Designing a nanobody against the FAD assembly factor SdhE

The surface this nanobody covers on SdhE, an FAD assembly factor from Hyphomicrobiales, is mostly one helix and the loop that follows it. The helix displays a tryptophan among several long, positively charged side chains.

Target sequence (possibly one domain of the protein): MTSSQANLETARKRLTWRASHRGTRELDLVVGGFVRARATAMTVGEIAELEELLELPDDLLQAWLTKSAAVPPEQDSALLQDLLSYRP

Starting nanobody: EVQLVESGGGLVQPGGSLRLSCAASGRTFDTDFYGWFRQAPGKGRELVASIEADDDDTYYPDSVEGRFTISRDNAKRMVYLQMNSLRAEDTAVYYCAALRVSGLVIEEEYWGQGTQVTVSS

Here is the predicted structure of the unmutated complex.
């Protein structure tokens, strides 16, 4: 296992931990489930992008998931749309 | 059984510092990560620091990077969080956690009871 491959696997594990413990059932199921379903196939860039999304306030992520707020164009991405459309 | 017990929380003024401690006791296990999470009233739980058990590689989200430092003393089974330049928004209950994961499945996970940090003038 190369150093780069080991770093990627560590990031996937941390992402899984972080995503699974948001503290609401909806976010734990959707965000945690999305990460567990996709993380093995995610690139380094996608992992970094998702970690940045998880730094956003959970109120905002929830508002996007429930469509009670629109995603600003500058924050919208293919990965975010995949997350928002994920059904556990 | 594994127990994690946090200490070191309290009331501090903005710009101040605190050091949190987490003592592990009971059974040992092949830990992948130790970490600190925090939860403010009405907010979700967020990771604020993690450290890999194998090589002590650390991770911090942008909100605390440069202000918080996680460290550990494996011989004493202790994990620490040094918090500097504290702000009102750092007010939360801070939880110590330990994790073993296989692939992407959480195999063992332990949490402390939490310690309150309040940043107020």

Every structure and binding verdict here comes from computation, and none from measurement. Residues are numbered sequentially along each chain, without an antibody numbering scheme. Each round alters the parent sequence, meaning the best design so far, and is compared with it.

Round 1. Problem: Does E52D bring about stronger binding than the parent's? Solution: No, predicted binding is about the same. Glu52, in the binder's CDR2, lies against the target's Thr10 and hydrogen-bonds to it. Aspartate, one carbon shorter, only grazes Thr10, so this bond seems dispensable. The parent sequence stays.

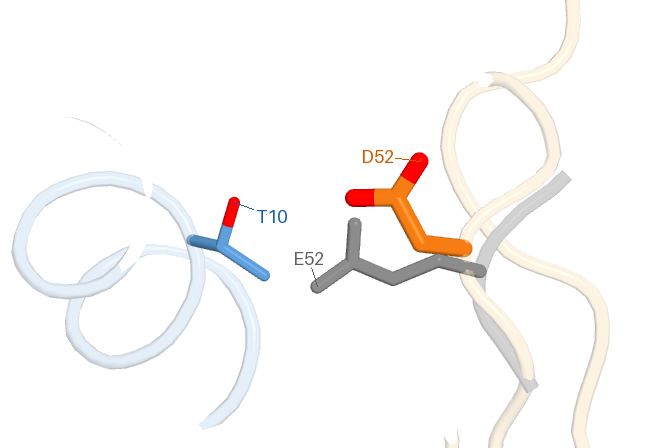
E52D beside the target's Thr10, with the old side chain gray, the new one orange and target residues blue. Here and below, any dashes link polar atoms that lie close in one sampled model; only those that persist from model to model count as bonds in the text.

Round 2. Problem: A97F would impair recognition of the target. True? Solution: True, predicted recognition is worse. Ala97 in CDR3 sits against the target's Trp17, and with phenylalanine the model cannot place the binder reliably. A space that suits a methyl group probably has no room for a ring. Alanine stays.

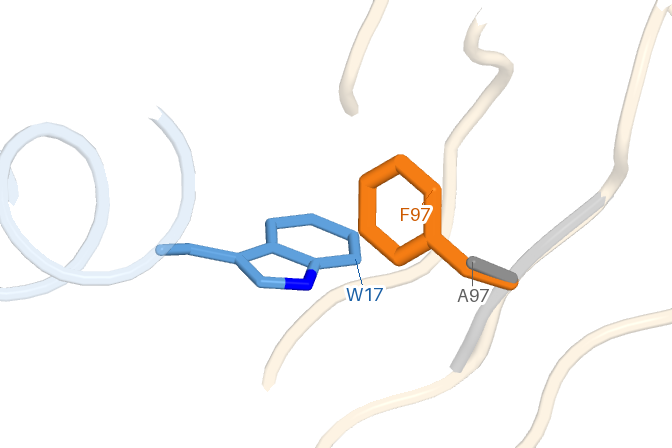
A97F near the target's Trp17, with the variant laid onto the parent's pose.

Round 3. Problem: Should we worry that L104K might wreck binding? Solution: No, it is predicted to leave binding much as it is. Leu104 in CDR3 rests against the target's Arg12, Lys13 and Ala39, whereas lysine only brushes Arg36, Ala37 and Thr40. Leucine's contacts appear to contribute little, but the change gains nothing and is dropped.

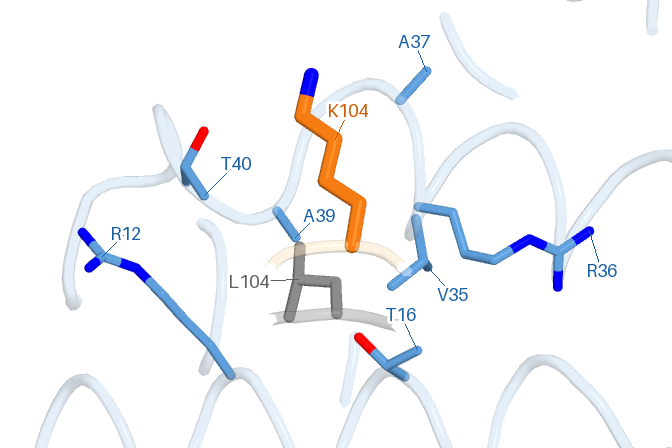
L104K among target residues including Arg12, Arg36, Ala39 and Thr40.

Round 4. Problem: What does L99V do to binding? Solution: It enhances predicted binding. Both leucine and valine at this CDR3 position touch the target's Trp17, and the binder's Leu104 gains contact with the target's Arg36. The shorter hydrophobic side chain may let the loop settle more comfortably against the tryptophan. L99V enters the parent sequence.

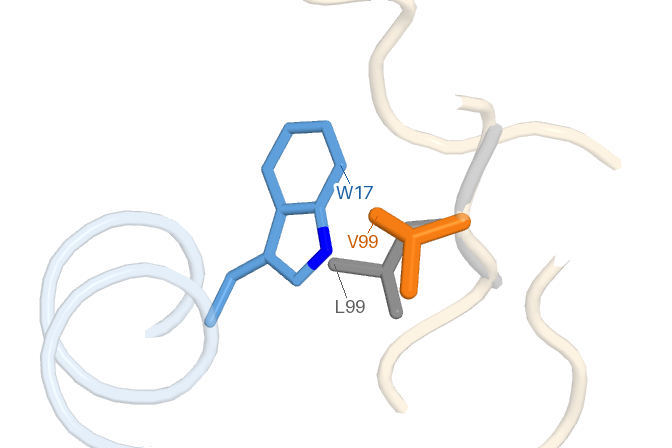
L99V next to the target's Trp17.

Round 5. Problem: How is binding affected by G35Y, Y59E and A98L together? Solution: Very negatively, the model predicts, and no dependable pose emerges. In the parent, Gly35 in CDR1 and Ala98 in CDR3 skim the target's Trp17. Tyr59 in CDR2 touches the target's Arg14, Arg18 and Glu51, and hydrogen-bonds to Arg18. Crowding near the tryptophan or loss of the aromatic ring could be responsible, but the effects cannot be separated. None of the changes is kept.

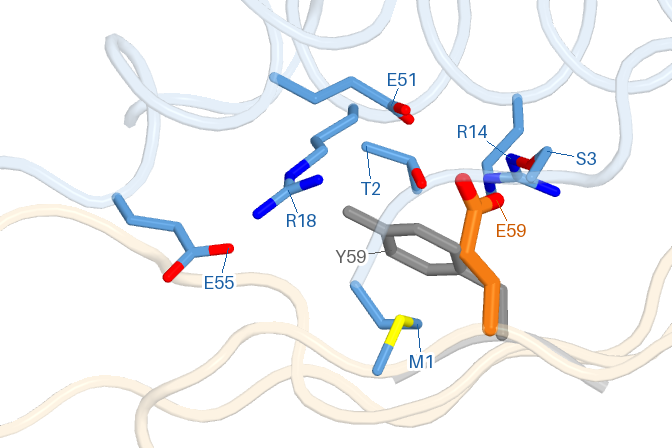
Y59E near the target's Arg14, Arg18, Glu51 and Glu55, with the variant laid onto the parent's pose.

Round 6. Problem: Does D57S bring about stronger binding? Solution: No, computed binding roughly matches the parent's. Neither aspartate nor serine at this CDR2 position makes lasting contact with the target, which probably explains why removing the charge matters so little. Asp57 stays.

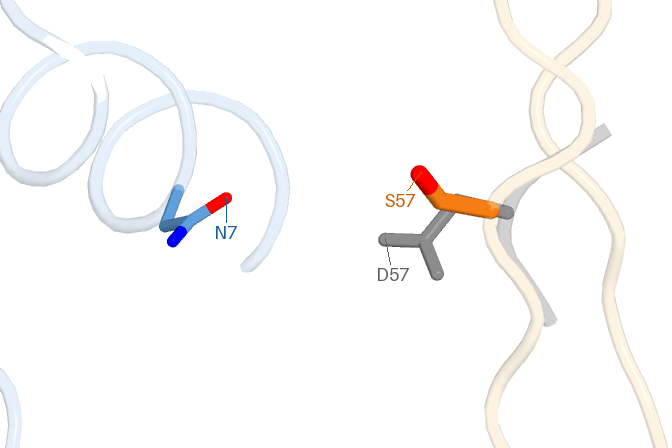
D57S with the target's Asn7.

Round 7. Problem: Y59W would impair recognition. True? Solution: Not true, recognition is predicted to improve. Tryptophan keeps tyrosine's contacts with the target's Arg14 and Arg18, while giving up the hydrogen bond to Arg18 and the contact with Glu51. Its broader ring may be a better partner for arginine's flat, charged end. Elsewhere, the binder's Leu47 reaches the target's Trp17 and its Asp62 meets the target's Glu55, while Leu104 lets go of Arg36. Y59W is carried forward.

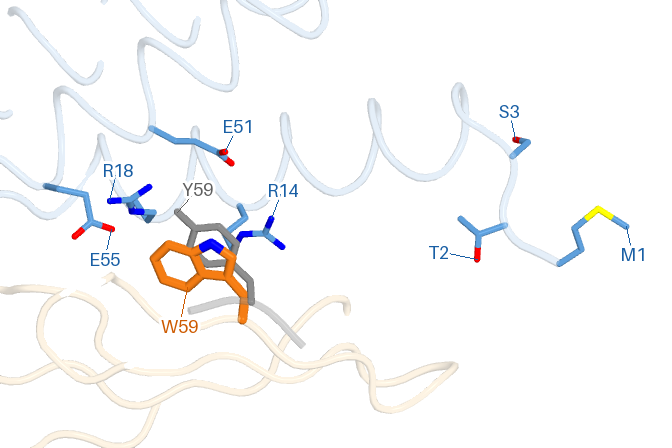
Y59W near the target's Arg14, Arg18, Glu51 and Glu55.

Round 8. Problem: Is there reason to fear that I106T spoils binding? Solution: No, the model leaves binding about level. Ile106 in CDR3 only skims the target's Trp17, Ser20 and His21, so there seems little to lose. The smaller, more polar threonine makes no consistent contact, and the binder's Val101 slips off the target's Thr16. Isoleucine stays.

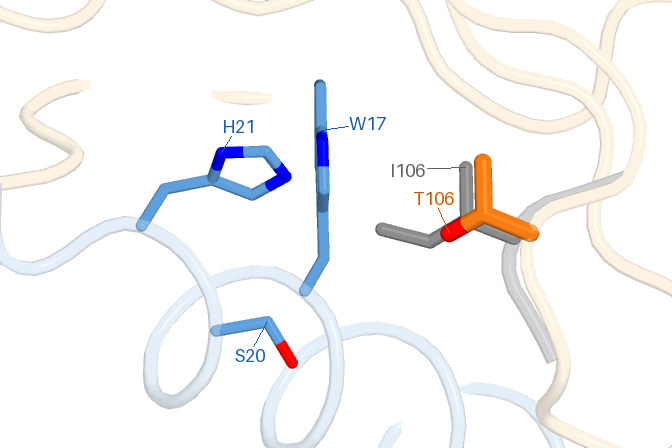
I106T near the target's Trp17, Ser20 and His21.

Round 9. Problem: What does S50Y do to binding? Solution: It impairs predicted binding. Ser50 in CDR2 hardly reaches the target's Arg14 and Trp17, while tyrosine presses against both and hydrogen-bonds to Arg14. The binder's Trp59 and Leu104 also gain contacts. However, its framework Leu47 loses Arg14 and Trp17, and its Arg45 loses a backbone hydrogen bond to the target's Arg22. The rigid ring may make its contacts by displacing its neighbors. Serine stays.

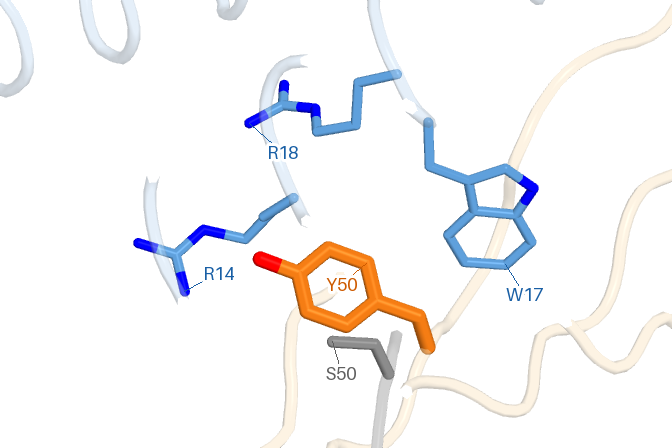
S50Y with the target's Arg14, Trp17 and Arg18.

Round 10. Problem: How is binding affected by W59Y, V99K and E107R together? Solution: It is predicted to suffer badly, and the binder has no reliable placement. W59Y undoes the gain of round 7, V99K puts a charge where valine meets the target's Trp17, and E107R reverses a CDR3 charge that has no regular target partner. Earlier designs dock with Tyr59, so extra positive charge facing a basic helix is a plausible cause, though no change is isolated here. All are discarded.

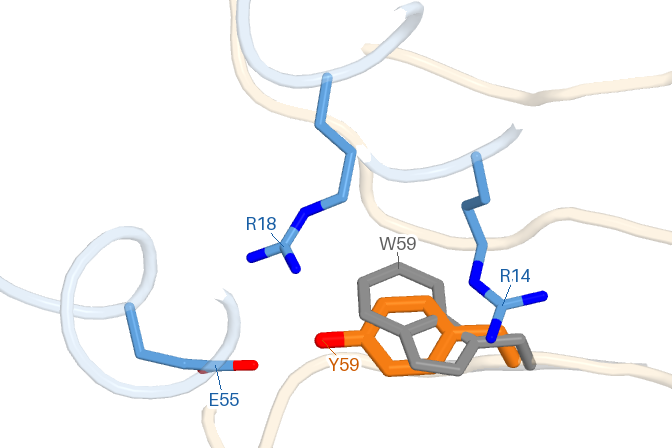
W59Y near the target's Arg14, Arg18 and Glu55, with the variant laid onto the parent's pose.

Round 11. Problem: Does S50M bring about stronger binding? Solution: No, predicted binding is on a par with the parent's. Methionine lies against the target's Arg14 and Trp17, which serine only grazes. Among other shifts, the binder's Val101 gains a backbone hydrogen bond to the target's Lys13, while its Phe33 loses Arg14. Arg45 again loses its bond to Arg22, so that loss alone is unlikely to explain round 9. Leu47 keeps its contacts this time, suggesting that a flexible chain fits better than a ring. Serine stays.

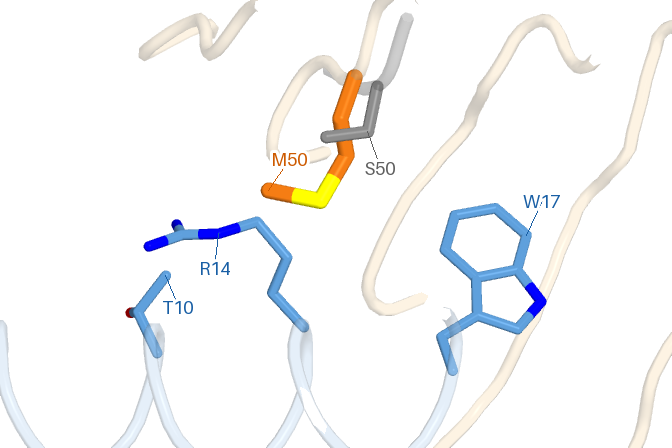
S50M with the target's Thr10, Arg14 and Trp17.

Round 12. Problem: V101I would impair recognition. True? Solution: Not true, modelled recognition improves. Val101 in CDR3 touches the target's Lys13 and Thr16. Isoleucine keeps Lys13, adds a backbone hydrogen bond to it and trades Thr16 for Trp17, although the binder's Asp62 loses touch with the target's Glu55. The extra carbon may seat the loop better along the helix. V101I enters the parent sequence.

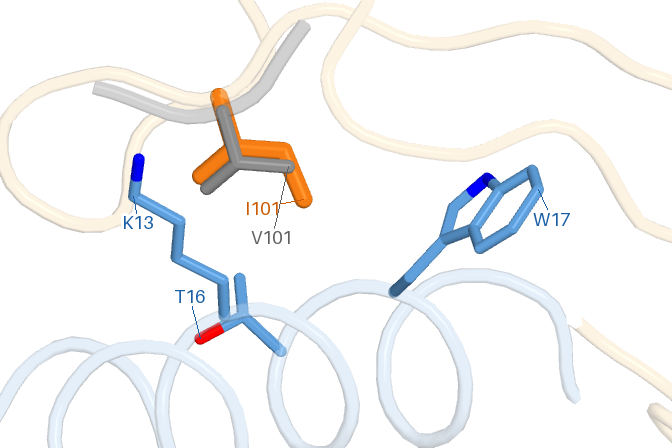
V101I with the target's Lys13, Thr16 and Trp17.

Round 13. Problem: Should we worry about combining D55T, I101Q and S102E? Solution: No, together they are expected to enhance binding. Gln101 gives up isoleucine's contact with the target's Trp17, but stays against Lys13 and hydrogen-bonds to its backbone. The binder's positions 55 (CDR2) and 102 (CDR3) have no stable target contact before or after. Elsewhere, its Glu52 regains a hydrogen bond to Thr10 and its Ile106 settles against Trp17, while Leu47 leaves Trp17. No single change can take the credit, and all three are carried forward.

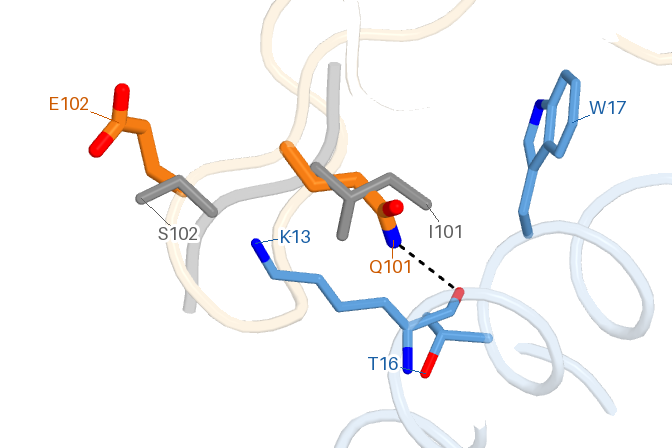
I101Q and S102E near the target's Lys13, Thr16 and Trp17.

Round 14. Problem: What does E52D do in this newer parent? Solution: It leaves predicted binding essentially unchanged. As in round 1, the shorter side chain loses the hydrogen bond to the target's Thr10 and scarcely reaches it. The repeat supports the view that this bond is optional. Glutamate stays.

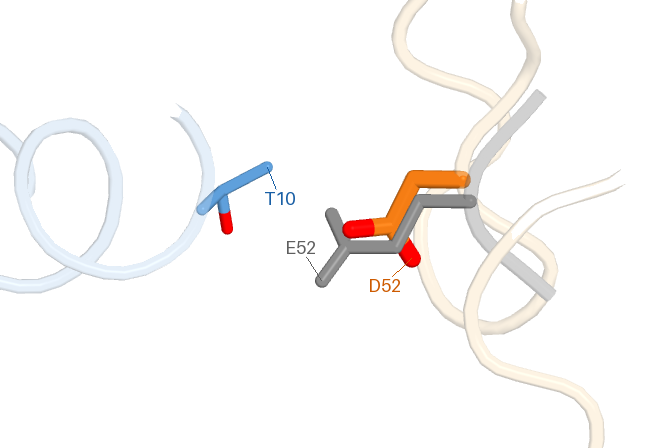
E52D beside the target's Thr10.

Round 15. Problem: How is binding affected by F33Q? Solution: Negatively, according to the model. Phe33 in CDR1 spans the target's Thr10, Lys13, Arg14 and Trp17, while glutamine reaches only the last two. The binder's Phe37 also loses the target's His21, though its Pro61 gains Glu55. A slim, polar side chain probably cannot cover successive helical turns as the ring does. Phenylalanine stays.

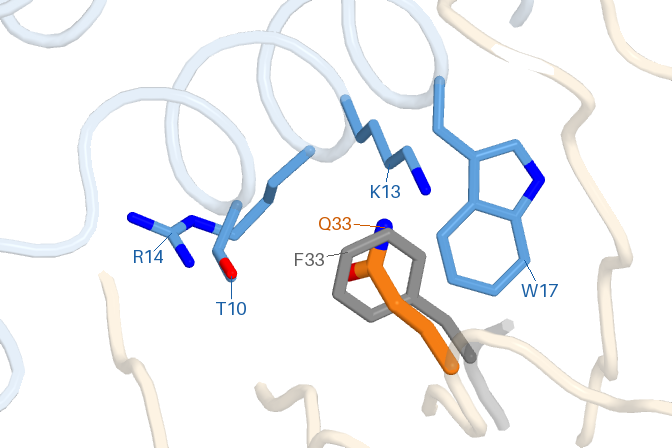
F33Q with the target's Thr10, Lys13, Arg14 and Trp17.

Round 16. Problem: Do D32G, E52K and L104Y together bring about stronger binding? Solution: No, predicted binding weakens greatly, with no trustworthy pose. D32G removes a CDR1 salt bridge to the target's Lys13. E52K replaces Thr10's hydrogen-bond partner with a positive charge beside the basic helix, and L104Y puts a larger ring where leucine meets Arg12, Lys13 and Ala39. Any of these could contribute, and none is kept.

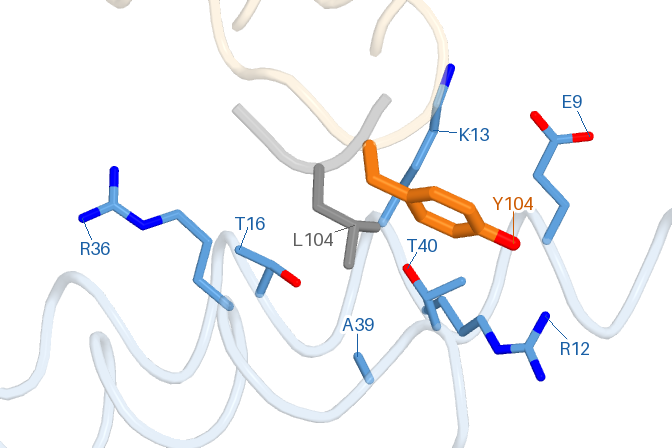
L104Y near the target's Arg12, Lys13, Ala39 and Thr40, with the variant laid onto the parent's pose.

The best design is the parent sequence from round 13, which differs from the start by D55T, Y59W, L99V, V101Q and S102E. Its predicted binding is far better than the starting nanobody's, although confidence in the modelled interface is only moderate.

Final nanobody: EVQLVESGGGLVQPGGSLRLSCAASGRTFDTDFYGWFRQAPGKGRELVASIEADTDDTWYPDSVEGRFTISRDNAKRMVYLQMNSLRAEDTAVYYCAAVRQEGLVIEEEYWGQGTQVTVSS

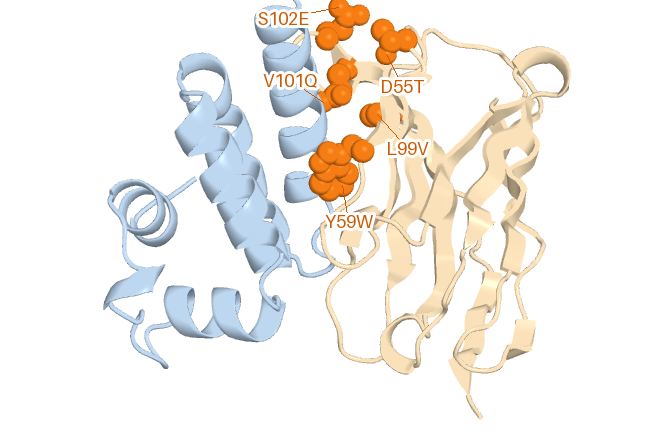
The whole final complex, with the target pale blue, the binder pale orange and side chains that differ from the start as orange spheres.

The predictions favor a binder that fits closely around the target's Trp17, with small hydrophobic side chains at binder positions 97 (alanine) and 99 (valine). They favor aromatic rings along the helix: Phe33 across the target's Thr10, Lys13, Arg14 and Trp17, and Trp59 against its Arg14 and Arg18. At binder position 101, isoleucine improves on valine, and glutamine does well alongside Thr55 and Glu102, both residues hydrogen-bonding with the target's Lys13.

The final model also retains the binder's Asp32 salt bridge to Lys13 and its Glu109 hydrogen bonds to Trp17 and His21, though neither is tested alone. Binder positions 52, 57, 104 and 106 tolerate the single changes tried. The predictions argue against bulky rings at 50 or 97 and against trading Phe33 for glutamine. Less certainly, since the evidence comes from combined changes, they discourage extra bulk at 35 and 98 and added positive charge facing this basic helix.